# Design review: a nanobody against a Fagaceae cystatin domain-containing protein

Target, a cystatin domain-containing protein from Fagaceae: MKALNCFYLLSLLTLSLYATAMGGTGVFLDKGGWQPIRDVKDPFIQTLGWISVTQHNKRTGPPLSFVEVFKADIRKDKGTYYRVDLTAKDRLVSKKYQAIILELEEGLDLMSFTPLGR

Starting nanobody, numbered sequentially along its chain: QVQLVESGGGLVQAGGSLRLSCAASGAFSNINAFTWFRQAPGKEREFVAAVFWSRPLETYLPSVKGRFTISRDNAKNTVYLQMSSLKPEDTAVYYCGGLLVTKGGSPKYEEYWGQGTQVTVSS

The predicted pose of the binder on its target:
């Protein structure tokens, strides 16, 4: 059980601000209240990154190859949300991505998988 | 070296069942997770299921949830995909993948992929 959002960066993010800004969306990418996960190298966190890449990989082109999670955050709000920043190779080029994963009782849902710039 | 070898594919009638296996062998110290994905000709590859090795935690493609069950046998370093109520739409090559920690040097997570096993569901 964790905490609070007051420390997380500035998050000016409070429940009220979240409600106003989001307008009731189901995605919490910009809500705030995220807390850093200290041990990014934890096998569970690395596995979340890998599974996110695997779930994202679809289509006719070469799939992304997972490299590592290098930053992760956790947020509890009607389930457990993980936000993982990861490196994966697109062919031979390393690129960065962010995945949001929701863990419910006995399952995981990939909520989003988006490129990070630069 | 580490290898993942799939088995258990074949031809089955619609409504039938099939169990796929994927066994890891070679120089590794830990398994973190296994996954299954599939690809039919002319279609995008598609995630099917994954299981964490250290937790009772699984995730499934919505269209197979309730019909497919991923499971593991830790003693045999093997993951299974039990497929039931099979439909012609399930016809594909099924691939297993794993995230493992190899022996030697610093702990390092590496992904490995099998060569695939064909599943054909006839109507």
């Amino acid at each position: 059980m964790k905490a609070l959002n007051c420390f997380y960066l500035l998050s000016l993010l409070t429940l009220s601000l979240y409600a106003t800004a989001m307008g009731g969306t189901g995605v919490f990418l910009d809500k705030g209240g995220w807390q850093p996960i200290r041990d990014v190298k934890d096998p569970f966190i690395q596995t979340l990154g890998w599974i996110s890449v695997t779930q994202h990989n679809k289509r006719t082109g070469p799939p992304l190859s997972f490299v590592e999670v290098f930053k992760a955050d956790i947020r509890k709000d009607k389930g457990t949300y993980y936000r993982v920043d990861l490196t994966a190779k697109d062919r031979l080029v390393s690129k960065k991505y962010q995945a949001i994963i929701l863990e419910l009782e006995e399952g995981l849902d990939l909520m989003s998988f988006t490129p990070l710039g630069r | 070296q580490v290898q993942l070898v799939e088995s258990g594919g074949g031809l089955v009638q619609a409504g039938g069942s099939l169990r796929l296996s994927c066994a890891a062998s070679g120089a590794f110290s830990n398994i973190n997770a296994f996954t299954w994905f599939r690809q039919a000709p002319g279609k995008e590859r598609e995630f099917v299921a994954a299981v964490f090795w250290s937790r009772p935690l699984e995730t499934y493609l919505p269209s197979v949830k309730g019909r497919f069950t991923i499971s593991r046998d830790n003693a045999k370093n093997t993951v299974y995909l039990q497929m039931s109520s099979l439909k012609p739409e399930d016809t594909a090559v099924y691939y297993c993948g794993g995230l493992l920690v190899t022996k030697g040097g610093s702990p390092k997570y590496e992904e490995y992929w099998g060569q695939g096993t064909q599943v054909t569901v006839s109507s």

All structures and effects described here were computed rather than measured.

Variant 1. The edits p.Phe52Leu and p.Glu58Thr altered the nanobody's CDR2, where Phe52 lay against target Phe44, Thr47, Leu48, Ile51 and Leu108, and Glu58 grazed target residues 106–108. The predicted effect was positive, and this variant became the parent. Leu52 kept all those partners except Leu48, while Thr58 formed backbone hydrogen bonds with target Glu106 and Leu108. Threonine favors an extended backbone, which may have helped this pairing, though neither edit was tested alone.

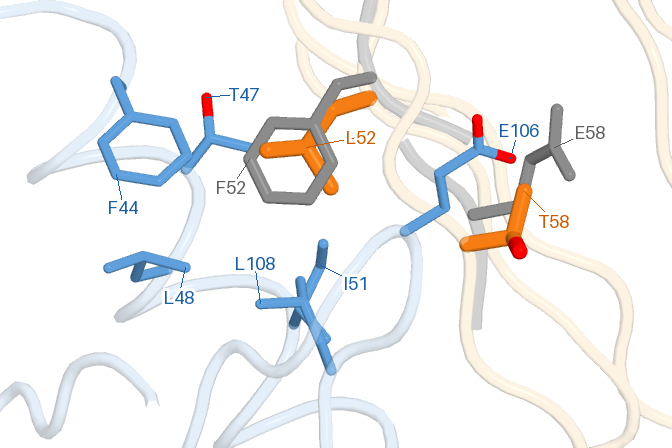
Edits p.Phe52Leu and p.Glu58Thr near target Phe44, Ile51, Glu106 and Leu108, with old side chains gray, new ones orange and target residues blue. Throughout, dashed lines are the polar contacts of just the one model drawn; the description keeps to bonds found in a majority of the models.

Variant 2. This combined p.Asn32Asp in CDR1 with p.Tyr109Leu in CDR3. Asn32 had hydrogen-bonded to target Thr47, and Tyr109 had touched target Gln46 and bonded to the Lys41 backbone. With a positive predicted effect, both edits were carried forward. The pose shifted: Asp32 met target Pro43, Leu109 settled against target Trp50 and Phe66, and framework Phe37 reached target Trp50 and Thr54. Covering the aromatic patch plausibly outweighed the lost hydrogen bonds.

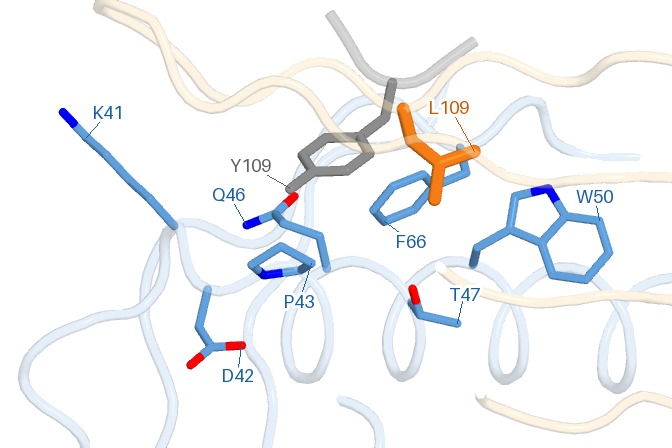
Edit p.Tyr109Leu with target Lys41, Gln46, Trp50 and Phe66.

Variant 3. Next came p.Leu57Ile in CDR2 and p.Pro107Ile in CDR3. Leu57 had spanned target Phe44, Glu103, Glu106 and Leu108, and Pro107 had rested on target Lys41 and Gln46. The predicted effect was strongly negative. Ile107 kept proline's partners, but Ile57 lost Phe44 and Glu106, and backbone bonds to target Glu106 and Lys41 disappeared. Isoleucine's branching near the backbone may have fitted position 57 poorly, or CDR3 may have needed proline's rigidity.

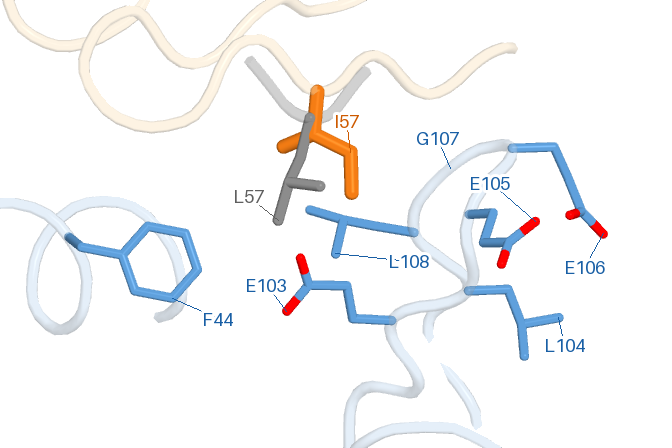
Edit p.Leu57Ile beside target Phe44, Glu103, Glu106 and Leu108.

Variant 4. The edits were p.Asp32Glu and p.Thr58Gln. Asp32 had touched target Pro43, and Thr58 had supplemented its backbone pairing with a side-chain hydrogen bond to the target Glu106 backbone. A large negative effect was predicted. Glu32 still touched Pro43 and Gln58 kept the pairing, but the extra bond was gone. Threonine's short hydroxyl-bearing side chain may suit this spot, although so small a contact change hardly explained the size of the drop.

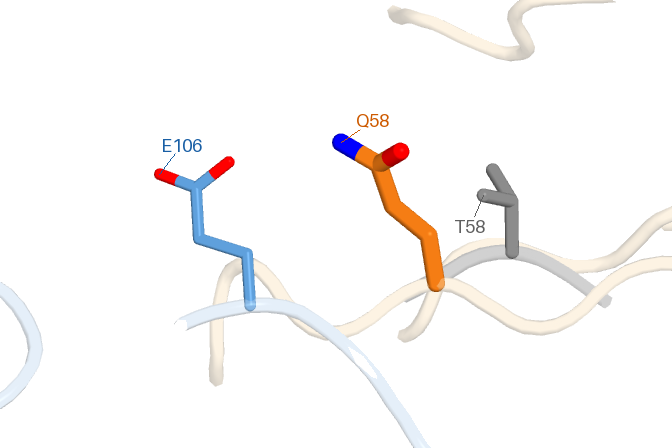
Edit p.Thr58Gln next to target Glu106.

Variant 5. Here p.Asp32Val accompanied p.Arg55Lys in CDR2. Asp32 had contacted target Pro43, while Arg55 had leaned on target Phe44 and formed a salt bridge with Glu103. The predicted effect was about neutral, so the parent stayed. Lys55 preserved both interactions, suggesting that either long, positive side chain could serve. Val32 only brushed target Pro43 and Thr47.

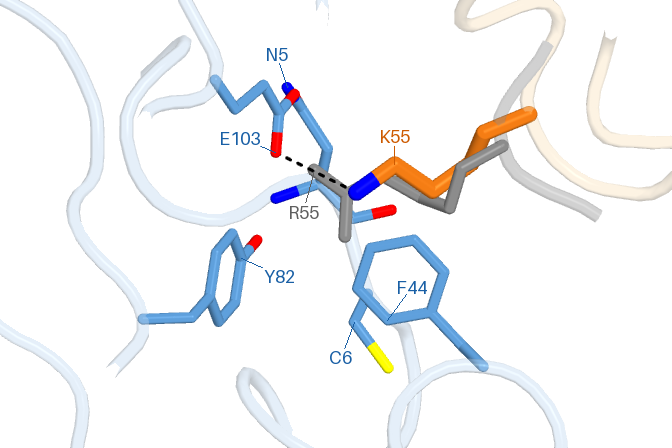
Edit p.Arg55Lys with target Phe44, Tyr82 and Glu103.

Variant 6. The edits p.Leu57His and p.Thr58Ser replaced the leucine on target Phe44 and the threonine paired with target Glu106 and Leu108. Their predicted effect was strongly negative. His57 hydrogen-bonded to target Glu103 and the Glu105 backbone but left Phe44, and Ser58 retained only the Leu108 pairing. The new polar bonds apparently did not make up for the lost nonpolar contact and the grip on Glu106.

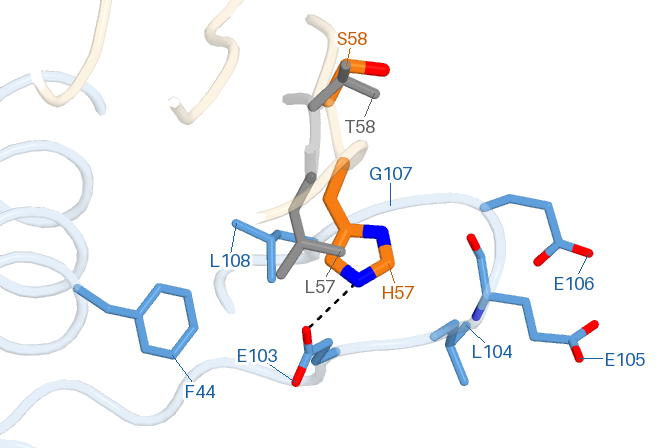
Edits p.Leu57His and p.Thr58Ser among target Phe44 and residues Glu103 to Leu108.

Variant 7. This paired p.Ala33Pro, at a CDR1 residue that skimmed target Thr47, with p.Leu57Ile, at the contact with target Phe44 and Leu108. The predicted effect was heavily negative. No reliable binding arrangement emerged, so new contacts could not be read. Ile57 was shared with variant 3, which cast suspicion on it without clearing the proline.

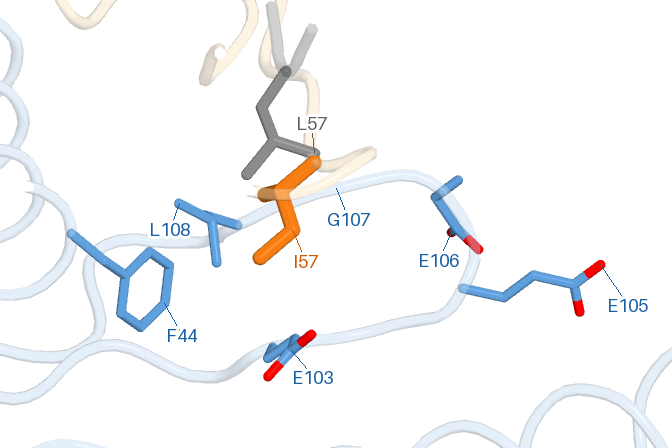
Edit p.Leu57Ile near target Phe44, Glu103 and Leu108.

Variant 8. The edits p.Trp53Lys in CDR2 and p.Lys103Arg in CDR3 changed two residues with no consistent target contact. The predicted effect was positive, making this the new parent. Lys53 remained free, whereas Arg103 reached target Pro43. Nanobody Ser54 and Leu99 also gained contact with target Phe44 and Thr47, respectively. Arginine's reach toward an acidic target loop may have helped, as may removing an unused tryptophan.

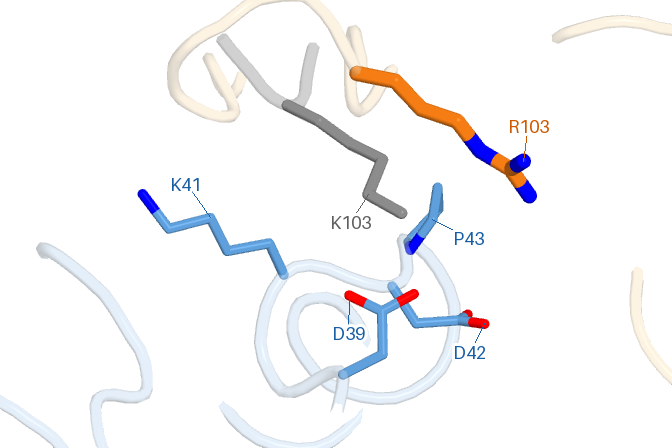
Edit p.Lys103Arg near target Asp39, Lys41, Asp42 and Pro43.

Variant 9. With p.Leu57Pro and p.Arg103Leu, this variant altered the CDR2 contact on target Phe44 and Leu108 and the CDR3 contact on target Pro43. A strongly negative effect was predicted, and the nanobody could not be placed with confidence. Proline may have distorted the backbone beside Thr58, while leucine removed a positive charge near the acidic loop.

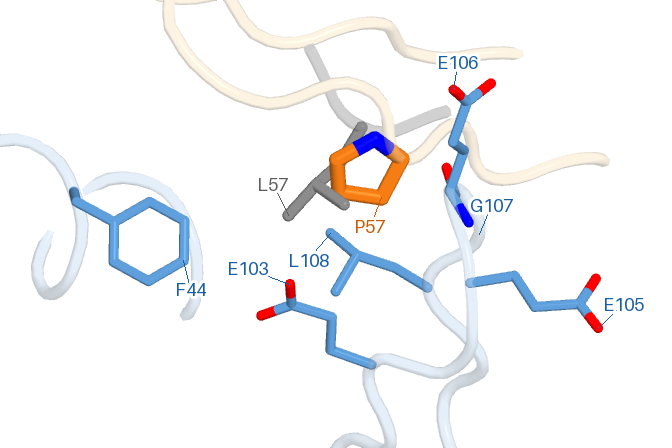
Edit p.Leu57Pro, laid onto the parent's pose, with target Phe44, Glu103 and Leu108.

Variant 10. The edits were p.Leu52Gln and, in CDR3, p.Glu111Tyr. Leu52 had sat among target Phe44, Thr47, Ile51 and Leu108, and Glu111 had lain against target Trp50 and hydrogen-bonded to it. The predicted effect was sharply negative. Gln52 bonded to target Thr47 and the Phe44 backbone but lost Leu108. Tyr111 touched target Trp50 and Phe66 and bonded to the Phe66 and Val67 backbone, giving up the Trp50 bond. That loss, or burying an amide in a largely nonpolar site, could have been responsible.

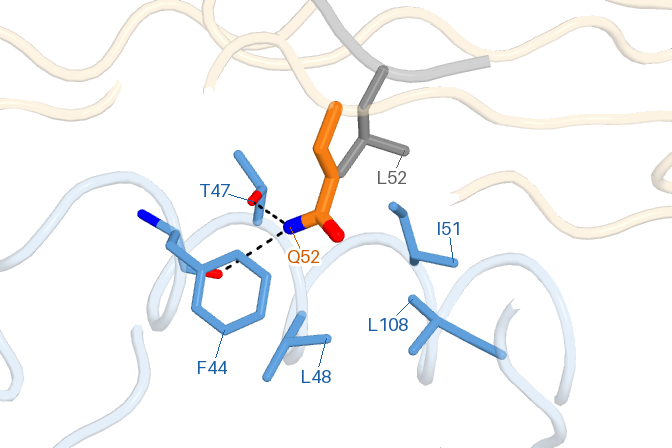
Edit p.Leu52Gln amid target Phe44, Thr47, Ile51 and Leu108.

Variant 11. This introduced p.Ser54Thr, at a CDR2 contact with target Phe44, and p.Leu99Met, at a CDR3 contact with target Thr47 and Trp50. The predicted effect was essentially nil, and the parent was retained. Both new residues kept the same partners, as might be expected of side chains similar in size and polarity.

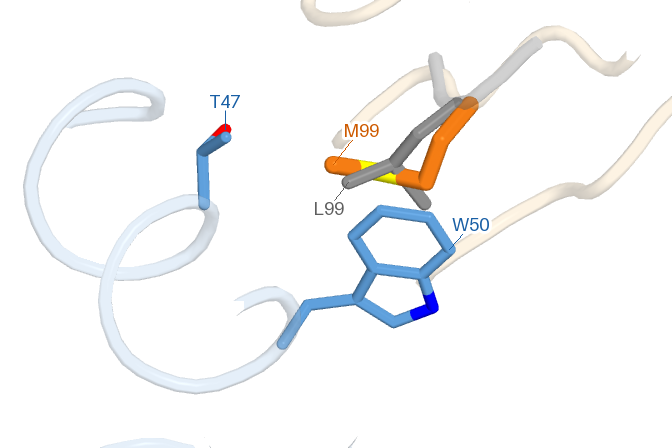
Edit p.Leu99Met against target Thr47 and Trp50.

Variant 12. Here p.Ala33Ser was joined by p.Arg55Ile. Ala33 had only grazed target Thr47, while Arg55 had a salt bridge with target Glu103 and a hydrogen bond to Tyr82. The predicted effect was negative and large, with no dependable model of the complex. Unlike the lysine in variant 5, isoleucine could not pair with Glu103, a likely cause, though Ser33 was not tested separately.

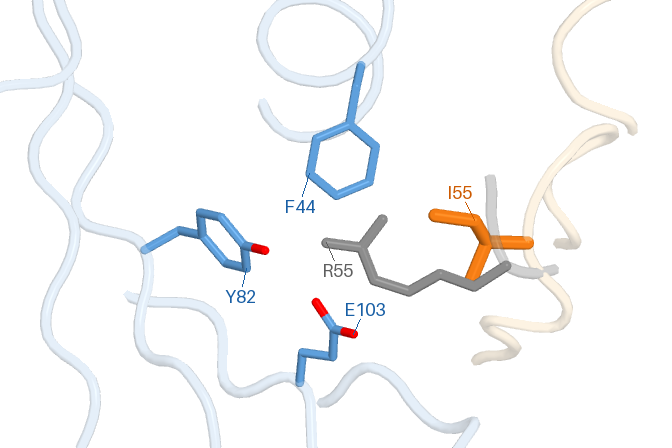
Edit p.Arg55Ile, laid onto the parent's pose, with target Phe44, Tyr82 and Glu103.

Variant 13. The edit p.Leu57Pro returned alongside p.Ser106Asn in CDR3. Leu57 had touched target Phe44, Glu103, Glu106 and Leu108, and Ser106 had just reached target Lys41. The predicted effect was strongly negative. In a shifted pose, Pro57 kept only Glu103, Thr58 lost its backbone pairing with target Glu106, and Asn106 made no lasting contact. Together with variant 9, this suggested that proline disrupted the CDR2 contact surface.

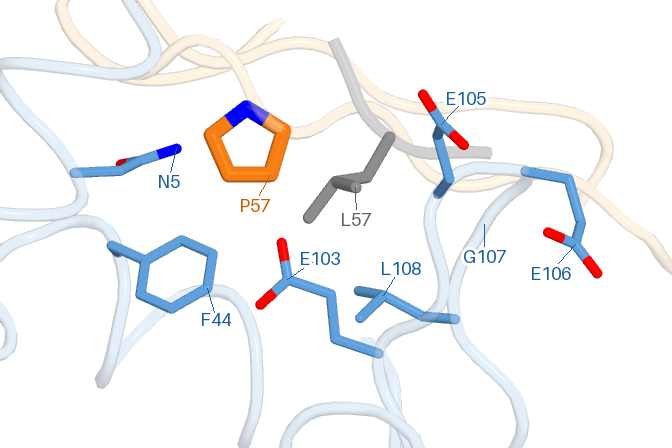
Edit p.Leu57Pro near target Phe44, Glu103, Glu106 and Leu108.

Variant 14. The CDR1 edits p.Asp32Ser and p.Ala33Pro changed residues that both lightly touched target Thr47, with Asp32 also near target Pro43. Their predicted effect was negative. Ser32 made a backbone hydrogen bond to Thr47, and Pro33 pressed on target Thr47, Trp50 and Ile51. However, nanobody Leu99 lost Thr47 and Leu109 lost Trp50, so CDR1 may have gained its contacts at the expense of CDR3.

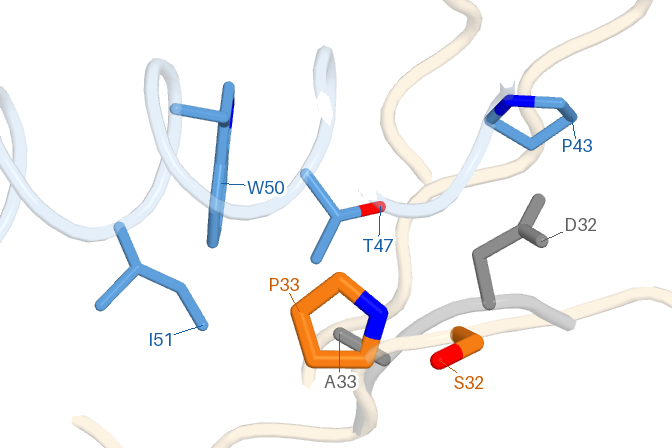
Edits p.Asp32Ser and p.Ala33Pro with target Pro43, Thr47, Trp50 and Ile51.

Variant 15. This combined p.Thr59Asn in CDR2 with p.Leu109Val. Thr59 had rested on target Leu108 and hydrogen-bonded to its backbone and to Gln55, while Leu109 had covered target Trp50 and Phe66. A negative effect was predicted. Asn59 kept both bonds but no longer nestled against Leu108, and Val109 kept both aromatic partners. Losing threonine's methyl group or shortening the leucine may have loosened the fit.

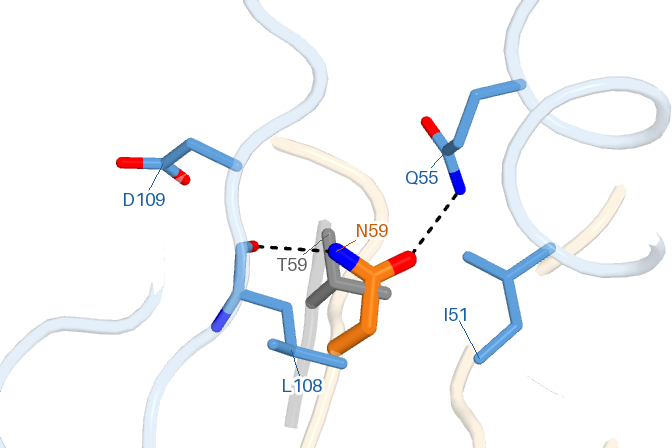
Edit p.Thr59Asn with target Ile51, Gln55, Leu108 and Asp109.

Variant 16. The edits p.Arg55Ser and p.Leu57Lys replaced the arginine bridging to target Glu103 and the leucine lying on target Phe44 and Leu108. The predicted effect was strongly negative, and no trustworthy pose was found. Moving the positive charge two positions along apparently could not replace the original salt bridge and nonpolar contact.

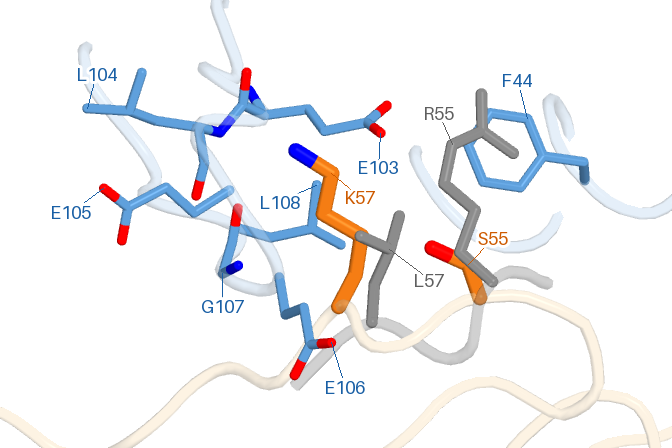
Edits p.Arg55Ser and p.Leu57Lys, laid onto the parent's pose, with target Phe44, Glu103 and Leu108.

Variant 17. Here p.Pro56Gly changed a CDR2 residue at the fringe of target Glu106, and p.Thr102Ile changed a CDR3 residue with no regular contact. The predicted effect was positive, and both edits passed into the parent. Neither new residue gained a partner, although framework Lys43 met target Arg59. The contacts did not explain the gain, but glycine may have eased the CDR2 turn.

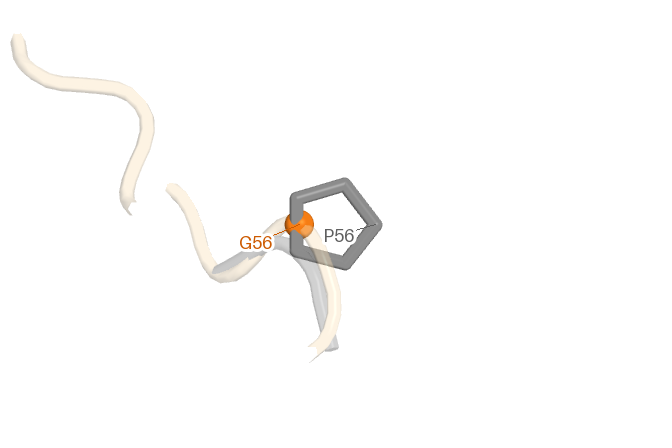
Edit p.Pro56Gly, with no target residue close enough to be drawn.

Variant 18. The edits were p.Leu52Pro and p.Leu109Ile. Leu52 had contacted target Phe44, Thr47, Ile51 and Leu108, and Leu109 had lain on target Trp50 and Phe66. A large negative effect was predicted. Ile109 kept its partners, but Pro52 lost Ile51 and Leu108, and nanobody Leu57 came off Phe44. Proline probably underfilled the site or bent CDR2, though Ile109 may also have contributed.

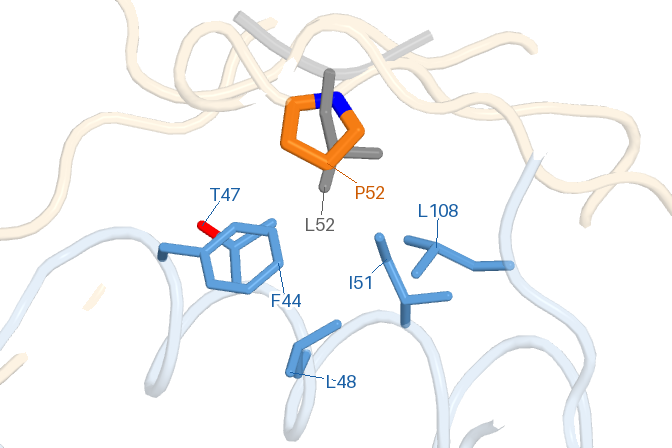
Edit p.Leu52Pro with target Phe44, Thr47, Ile51 and Leu108.

Variant 17 was the best design overall, with a confidently modelled interface and a large positive predicted effect relative to the start. It carried p.Asn32Asp, p.Phe52Leu, p.Trp53Lys, p.Pro56Gly, p.Glu58Thr, p.Thr102Ile, p.Lys103Arg and p.Tyr109Leu.

Final sequence: QVQLVESGGGLVQAGGSLRLSCAASGAFSNIDAFTWFRQAPGKEREFVAAVLKSRGLTTYLPSVKGRFTISRDNAKNTVYLQMSSLKPEDTAVYYCGGLLVIRGGSPKLEEYWGQGTQVTVSS

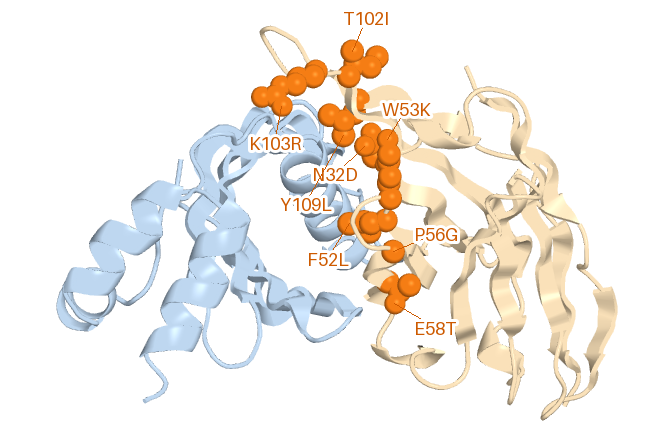
The final complex, with the target pale blue, the nanobody pale orange and side chains that differ from the start as orange spheres.

Because edits came in pairs, preferences at single positions remained inferences. The predictions favored nonpolar cover for the target helix running from Pro43 to Gln55 and its neighbors. Nanobody Leu52 and Leu57 covered target Phe44 and Leu108, Leu109 covered target Trp50 and Phe66, and leucine or methionine served at nanobody position 99. Framework Phe37 and Phe47 lay along the same helix.

Around that core, the predictions favored threonine at nanobody positions 58 and 59, bonding to the target backbone at Glu106 and Leu108, and arginine or lysine at 55, facing target Glu103. In the final model, nanobody Glu111 hydrogen-bonded to target Trp50, while nanobody Arg103, Lys65 and Glu46 formed salt bridges with target Asp39, Asp109 and Arg59, respectively.

The predictions argued against replacing nanobody Leu57, since every variant that did so fared much worse. They also disfavored variants with proline at 33, proline or glutamine at 52, or no positive charge at 55, and those that added hydrogen bonds at the cost of the existing nonpolar fit.